# Editing a nanobody against a PA2169 family four-helix-bundle protein

Target, a PA2169 family four-helix-bundle protein from an unclassified Erythrobacter: MTTVDLIKNLTQTTYDSVEGYRLAAEKSDNPTLERAFARRAGDRAEILNRLNSAIQSRGEAPVTAASTQGKAHQFFLTLTEALGDSNEAAIKRVEEGEEYLAEQFRDALKREDLDKDTRMLIETAYRDVREGERFSDMLEQHYA

Starting nanobody, numbered sequentially: EVQLVESGGGLVQAGGSLRLSCVASGITKGLWNTAWYRQPPGNERDWVATIIFDVTYYADSVKGRFTVSRDNAKNTLYLQMNSLEPEDTATYYCWDNYRKIWGQGTLVTVSS

A model of the two together, with the target as the first chain:
């Protein structure tokens, strides 16, 4: 797996979370929950920007569309369906998606063949991704 | 129904500028993942620029000359095109990537 392919894979999951949270915000009937999801989508989009900038600097097109299958799609792009069922179902989907995203970053950082710039990019993005794991905890404490 | 309507196209001399607009109707919560594409005469539709929230991305051929922006109070996407070249001649289309909707297009002709 090339360095740019690795970055693109991380970026795809990141994009799916942005779209998932944006859609959840749009479909939420609860104003407080709507704002939480919208804020999450915006914050995650900043991470997306850094990853996409790195992709473009390597001569490749940025990731700007959702995946059509796989775990990222399953967890993030079905969040609105879970929200329609219950707040608890949505919180579980957020927890699953955020754990999956963080795991992908941790696994990428285990590689010994990353150059310095790529490692720094992934480490910096991972720091911000870790705040997402706390998002599911916060939702559970306030909306479960 | 959601609709996108482009405007602002026309004939301009090389080196000139144009500003395209894309007005969205029938939406709630605003635009967030939108793009401009262009189709030169007799060619395929090419990506030009994307804006996701406040973050912009550009094709290499237009970087530094074109600026995409959005005004969500007006549900309008903009493309500011500067230093136009004859190769920029195309029909320009607005695209909502989240809703999968194209606009009708607006023709830009750049003369030498």
């Amino acid at each position: 797996m090339t360095t740019v392919d690795l970055i693109k894979n991380l970026t795809q999951t990141t994009y799916d979370s942005v779209e998932g949270y944006r859609l959840a915000a749009e479909k939420s009937d609860n104003p407080t929950l709507e704002r939480a999801f919208a804020r999450r989508a915006g914050d995650r989009a900043e991470i997306l920007n850094r990853l996409n900038s790195a992709i473009q600097s390597r001569g490749e097109a940025p990731v700007t569309a959702a995946s059509t299958q796989g775990k990222a799609h399953q967890f993030f792009l079905t969040l609105t369906e879970a929200l329609g069922d219950s707040n608890e179902a949505a919180i579980k989907r957020v927890e699953e998606g955020e754990e999956y995203l963080a795991e992908q970053f941790r696994d990428a950082l285990k590689r010994e063949d990353l150059d310095k710039d790529t490692r720094m990019l992934i480490e910096t993005a991972y720091r911000d991704v870790r705040e997402g794991e706390r998002f599911s905890d916060m939702l559970e404490q306030h909306y479960a | 129904e959601v609709q996108l309507v482009e405007s602002g196209g026309g004939l301009v001399q090389a080196g000139g500028s144009l500003r395209l607009s894309c007005v969205a109707s029938g939406i709630t919560k605003g635009l967030w993942n939108t793009a401009w594409y262009r189709q030169p005469p007799g060619n395929e539709r090419d990506w030009v620029a994307t804006i996701i929230f406040d973050v912009t991305y550009y094709a290499d051929s237009v970087k530094g000359r074109f600026t995409v922006s959005r005004d969500n109070a007006k549900n309008t996407l903009y493309l500011q095109m500067n230093s136009l070249e004859p190769e920029d001649t195309a029909t320009y289309y607005c695209w909502d990537n989240y809703r999968k909707i194209w606009g009708q297009g607006t023709l830009v002709t750049v003369s030498s």

Nothing here is measured in the laboratory; all structures and binding outcomes are computational predictions.

## Step 1: G30W+N97F

The binder's Gly30, in CDR1, grazes target Arg22 and Glu26, while its Asn97, in CDR3, hydrogen-bonds to the backbone of target Thr64. As long as G30W+N97F is included, the binder is predicted to fall far short of the starting design.

The variant cannot be reliably placed on the target. The aromatic rings may crowd the interface, and phenylalanine cannot supply asparagine's hydrogen bond. The starting sequence remains the working design.

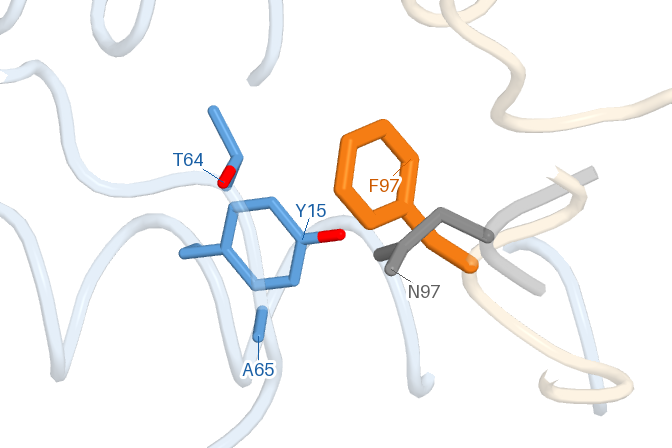
N97F near target Tyr15, Thr64 and Ala65, with the old side chain gray, the new one orange and target residues blue. Throughout, dashed lines are the polar contacts of just the one model drawn; the text follows the consensus of the predictions, so the two can differ.

## Step 2: K29R+N97L

Binder Lys29, in CDR1, has a backbone hydrogen bond to target Arg22, rests against Glu26 and forms a salt bridge with Glu34. Binder Asn97 bonds to target Thr64. Under K29R+N97L, predicted binding is worse.

No dependable binding geometry emerges. Arginine keeps the charge whereas leucine gives up a hydrogen bond, so N97L is a plausible but unproven cause. Both edits are dropped.

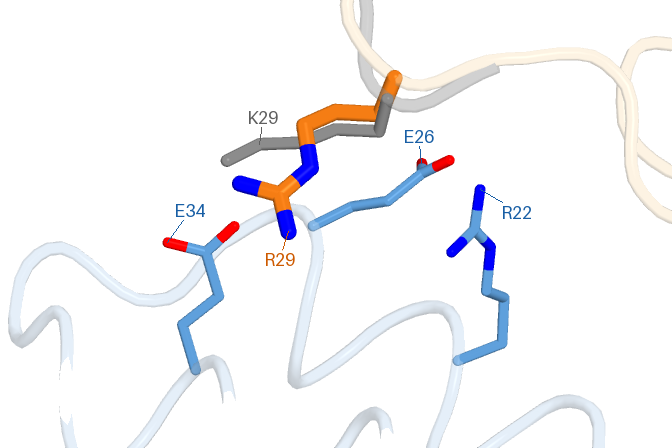
K29R overlaid on the earlier pose, with target Arg22, Glu26 and Glu34.

## Step 3: N33I+Y57Q

Binder Asn33, in CDR1, hydrogen-bonds to target Tyr15 and the Thr64 backbone. Binder Tyr57, in CDR2, lies against target Asn52 and Pro62. Much weaker binding is computed for N33I+Y57Q.

The variant's placement is uncertain. Isoleucine has no polar group to replace the asparagine amide, and glutamine offers less nonpolar surface than tyrosine, so either could contribute. Neither is kept.

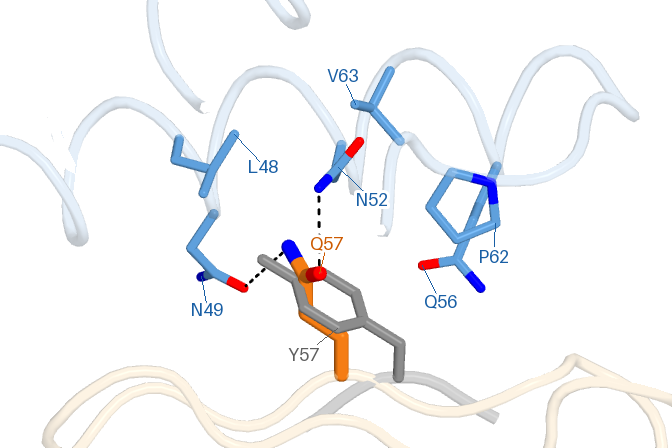
Y57Q beside target Asn49, Asn52, Gln56 and Pro62.

## Step 4: K29S

This edit shortens binder Lys29, which contacts target Arg22, Glu26 and Glu34. The predicted outcome of K29S is a greatly destabilized complex.

New contacts cannot be assigned with confidence. Serine lacks lysine's charge and reach, suggesting that this particular design relies on the salt bridge or the packing beside it. The working design keeps Lys29.

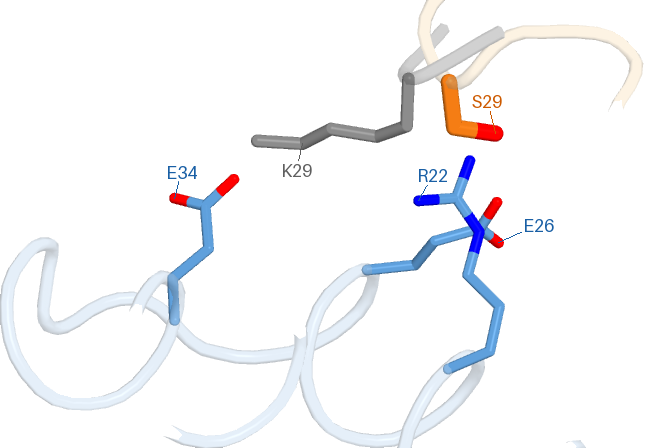
K29S superimposed on the earlier pose, with target Arg22, Glu26 and Glu34.

## Step 5: N33T+R99V

Binder Asn33 links target Tyr15 and Thr64, and binder Arg99, in CDR3, forms a salt bridge with target Glu26. With N33T+R99V included, the binder is expected to underperform the working design by a wide margin.

No reliable pose is found. Threonine may be too short to reach both of asparagine's partners, and valine removes a charge, but these effects cannot be separated. The pair is discarded.

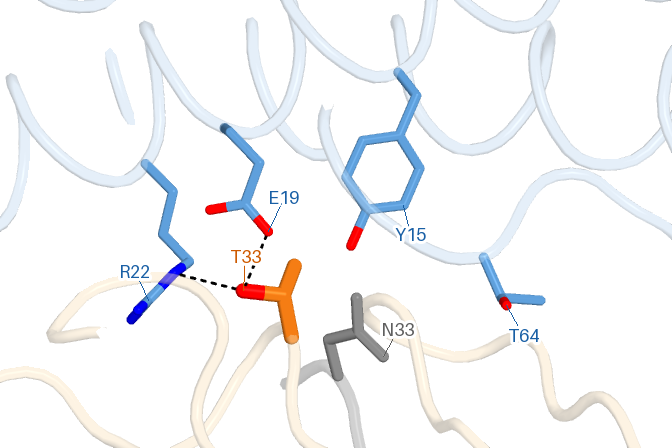
N33T among target Tyr15, Glu19, Arg22 and Thr64.

## Step 6: T28N+Y57L

Binder Thr28, in CDR1, has no lasting target contact, while binder Tyr57 leans on target Asn52 and Pro62. Under T28N+Y57L, modelled binding is far worse.

The geometry is unresolved. Losing the ring's broad surface may matter in this setting, although an effect of Asn28 on its loop cannot be excluded. The working design is unchanged.

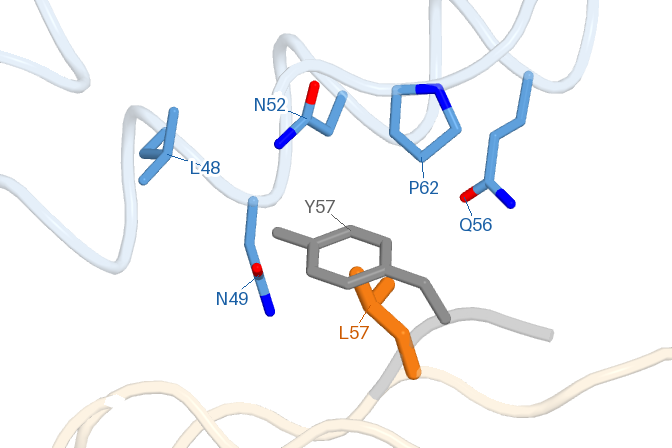
Y57L near target Asn49, Asn52, Gln56 and Pro62.

## Step 7: Y98F

Binder Tyr98, in CDR3, sits against target Glu19, Leu23 and Glu26 and hydrogen-bonds to Glu26. Tighter binding is computed for Y98F.

Phe98 keeps the same packing partners without the hydrogen bond. The ring probably does the useful work: a hydroxyl must shed water to enter an interface, and its new bond does not always repay that cost. Y98F joins the working design.

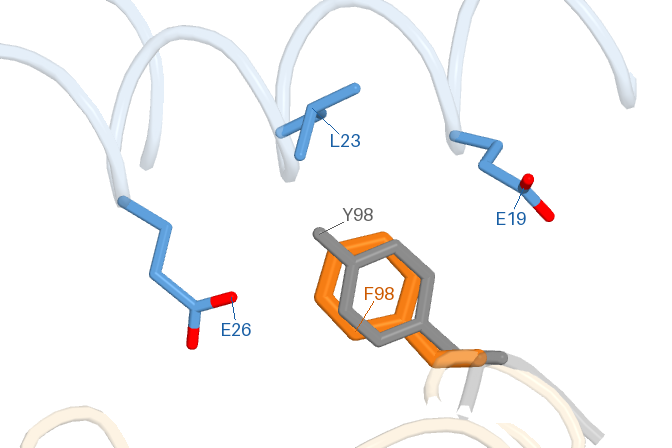
Y98F against target Glu19, Leu23 and Glu26.

## Step 8: F53L+R99H

Binder Phe53, in CDR2, touches target Ala41 and Ala45, and binder Arg99 pairs with target Glu26. The predicted outcome of F53L+R99H is a more stable complex.

Leu53 touches only Ala41, and His99 has no consistent partner. Binder Tyr58 gains a backbone hydrogen bond to target Gln56, but binder Trp32, Asn97 and Phe98 lose interactions with target Val18, Thr64 and Glu19, respectively. These contacts do not explain the gain. Both edits are carried forward.

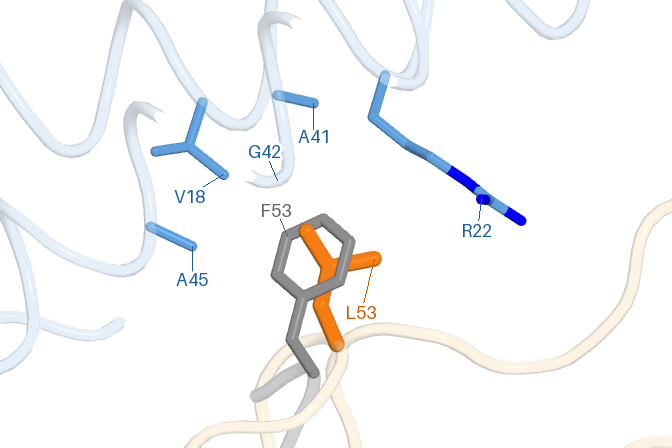
F53L beside target Val18, Arg22, Ala41 and Ala45.

## Step 9: I52D

Binder Ile52, in CDR2, nestles against target Tyr15 and Thr64. As long as it carries I52D, the binder is predicted to trail far behind the working design.

The variant has no trustworthy pose. Aspartate likely puts a charge without a partner where a hydrophobic side chain was sheltered from water. Ile52 stays.

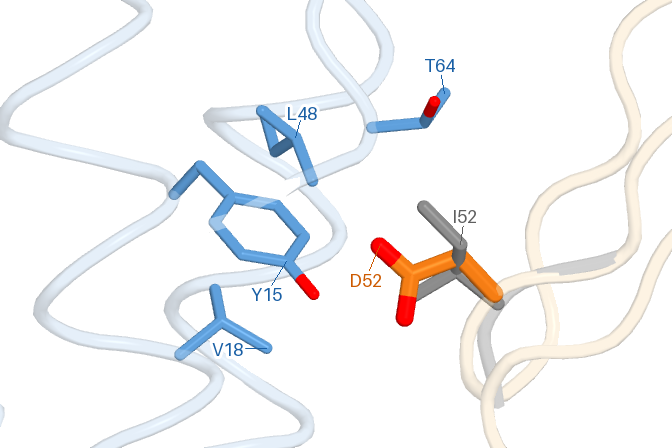
I52D overlaid on the earlier pose, with target Tyr15, Val18, Leu48 and Thr64.

## Step 10: K29D+N97F

Binder Lys29 still engages target Arg22, Glu26 and Glu34, while binder Asn97 now only brushes target Tyr15, Glu19, Thr64 and Ala65. Under K29D+N97F, predicted binding is much worse.

The new contacts are uncertain. Aspartate could be repelled by the nearby glutamates, and phenylalanine may be too bulky, as suspected in step 1. Neither edit is retained.

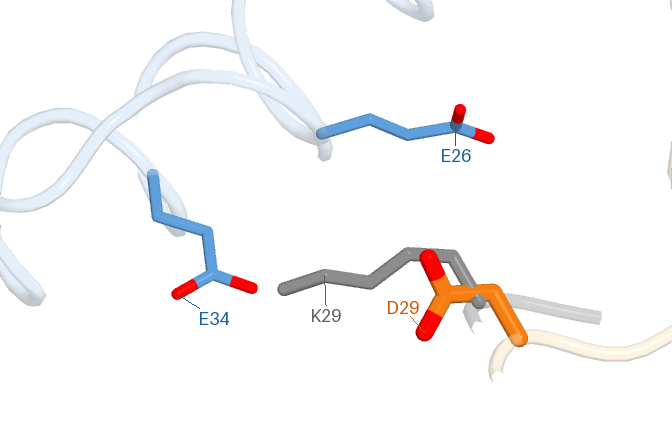
K29D placed on the earlier pose, with target Glu26 and Glu34.

## Step 11: V55L

Binder Val55, in CDR2, rests on target Asn49. Essentially unaltered binding is computed for V55L.

Leu55 also reaches target Ala45. Binder Tyr57 gains a hydrogen bond to target Asn49, while binder Tyr58 loses its bond to target Gln56. Gains and losses plausibly cancel, and the working design keeps valine.

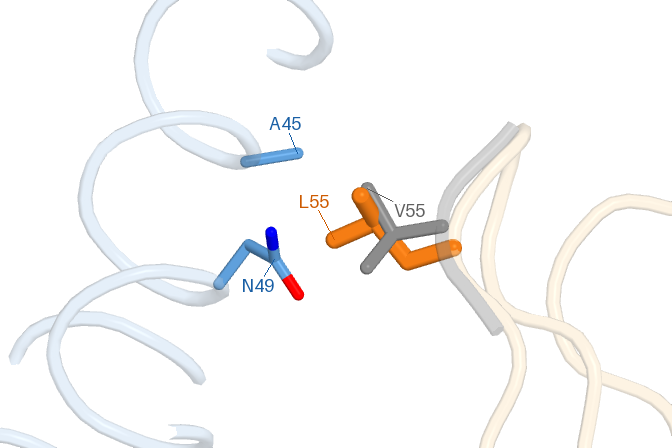
V55L next to target Ala45 and Asn49.

## Step 12: T50Y+L53I

In the binder's CDR2, Thr50 touches target Thr64 and Leu53 touches target Ala41. The modelled outcome of T50Y+L53I is a complex of about the same stability.

Tyr50 still meets Thr64, Ile53 moves to target Ala45, and binder Lys29 adds a hydrogen bond to the backbone of target Glu26. The pair appears to exchange comparable packing and is not adopted.

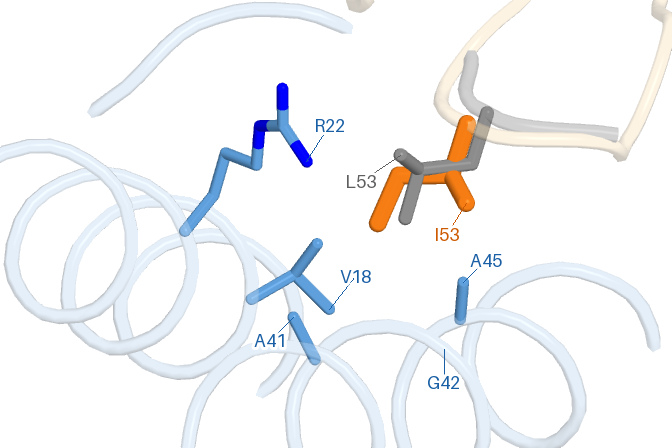
L53I near target Val18, Arg22, Ala41 and Ala45.

## Step 13: L53F+F98Y

These edits restore starting residues where binder Leu53 meets target Ala41 and binder Phe98 meets target Leu23 and Glu26. With L53F+F98Y included, the binder is expected to bind far more weakly than the working design.

Phe53 spreads over target Val18, Arg22, Ala41 and Ala45, and Tyr98 regains its hydrogen bond to Glu26. More contacts therefore need not mean better predicted binding. Crowding or the cost of burying the hydroxyl may outweigh them. Leu53 and Phe98 remain.

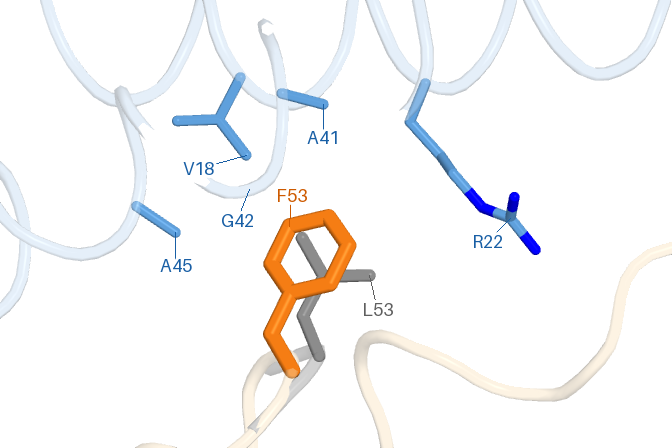
L53F among target Val18, Arg22, Ala41 and Ala45.

## Step 14: K29S+Y57L

Binder Lys29 contacts target Arg22, Glu26 and Glu34. Binder Tyr57 lies against target Asn49, Asn52 and Pro62, hydrogen-bonding to Asn52. Under K29S+Y57L, predicted binding is far better.

The nanobody shifts on the target. Ser29 hydrogen-bonds to Glu26, and Leu57 rests on Pro62. Binder Trp32 gains packing with target Tyr15 and Val18, as does binder Leu53 with target Ala45. Binder Trp47, Thr50 and Val55 release target Pro62, Thr64 and Asn49, respectively.

These same edits accompany large predicted losses in steps 4 and 6. Made together, with Leu53, Phe98 and His99 present, the smaller side chains may permit a seating that was previously unavailable. Both enter the working design.

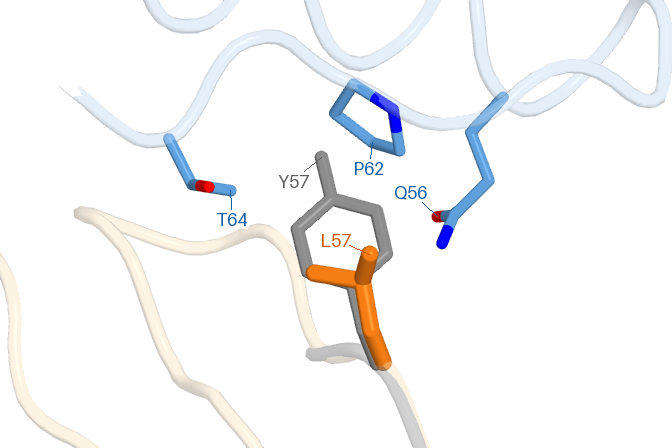
Y57L with the old binder overlaid on the new pose, near target Gln56, Pro62 and Thr64.

## Step 15: V55A+L57T

Binder Val55 now touches target Asn52 and Pro62, and binder Leu57 shares that proline. Far weaker binding is computed for V55A+L57T.

No convincing pose remains. Both edits trim nonpolar surface, probably loosening the grip on the proline ring. Both are set aside.

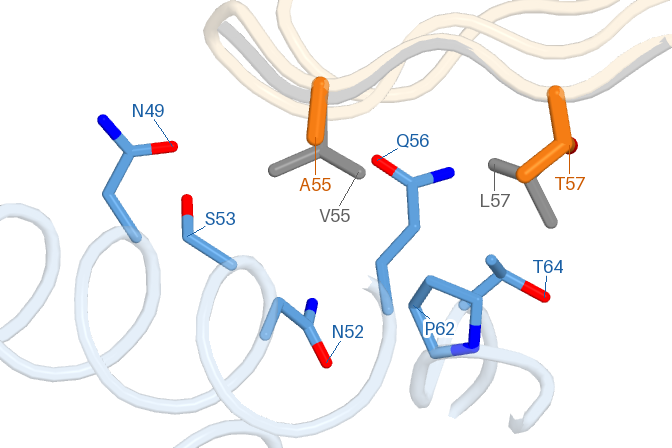
V55A+L57T overlaid on the earlier pose, with target Asn49, Asn52, Gln56 and Pro62.

## Step 16: T28N

Binder Thr28 now hydrogen-bonds to target Glu26. T28N is predicted to leave the complex about as stable as before.

Asn28 makes no persistent contact. The lost bond seems dispensable, perhaps because Glu26 has other partners on the binder. The working design keeps Thr28.

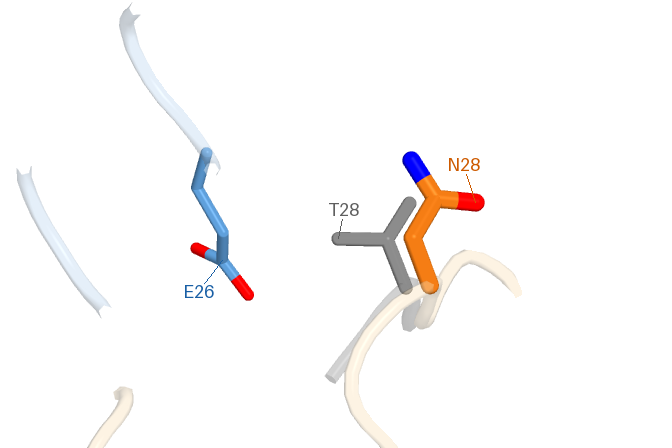
T28N beside target Glu26.

## The final design

The best design overall comes from step 14. It carries K29S+F53L+Y57L+Y98F+R99H, has a confidently modelled interface and is predicted to bind far better than the start.

Final sequence: EVQLVESGGGLVQAGGSLRLSCVASGITSGLWNTAWYRQPPGNERDWVATIILDVTLYADSVKGRFTVSRDNAKNTLYLQMNSLEPEDTATYYCWDNFHKIWGQGTLVTVSS

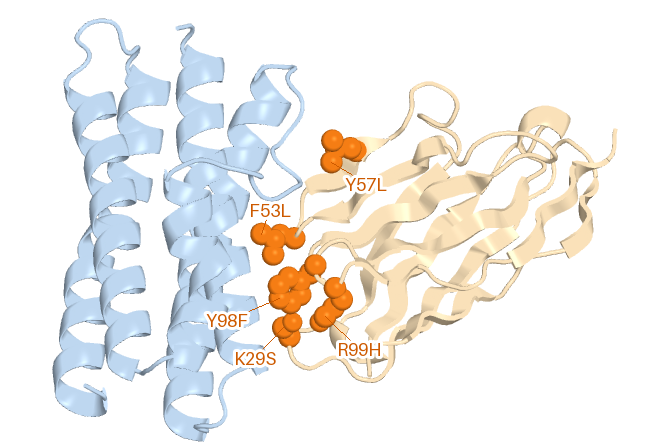
The whole final complex, with the target pale blue, the binder pale orange and side chains that differ from the start as orange spheres.

## What this target wants from a binder

The predictions favor aromatic packing along the target helix running through Tyr15 to Glu26, supplied by binder Trp32 and Phe98, with phenylalanine preferred to tyrosine at 98. In CDR2 they favor medium-sized hydrophobic side chains: Ile52 against target Tyr15 and Thr64, Leu53 against target Ala45, Leu48 and Asn49, and Val55 and Leu57 around target Pro62.

Polar contacts complete the modelled interface. Binder Asn33 and Asn97 hydrogen-bond to the target's Thr64 backbone, binder Ser29 and His99 to target Glu26, and binder Asp54 and the Thr56 backbone to target Asn49 and Gln56, respectively.

The predictions argue against aspartate at binder position 52, shrinking 55 and 57 together, and restoring Phe53 with Tyr98. Replacing Asn33 or Asn97 also looks unfavorable, though only paired edits test this. Ser29 and Leu57 are favored together in the later design, so their benefit should not be assumed singly or in another background.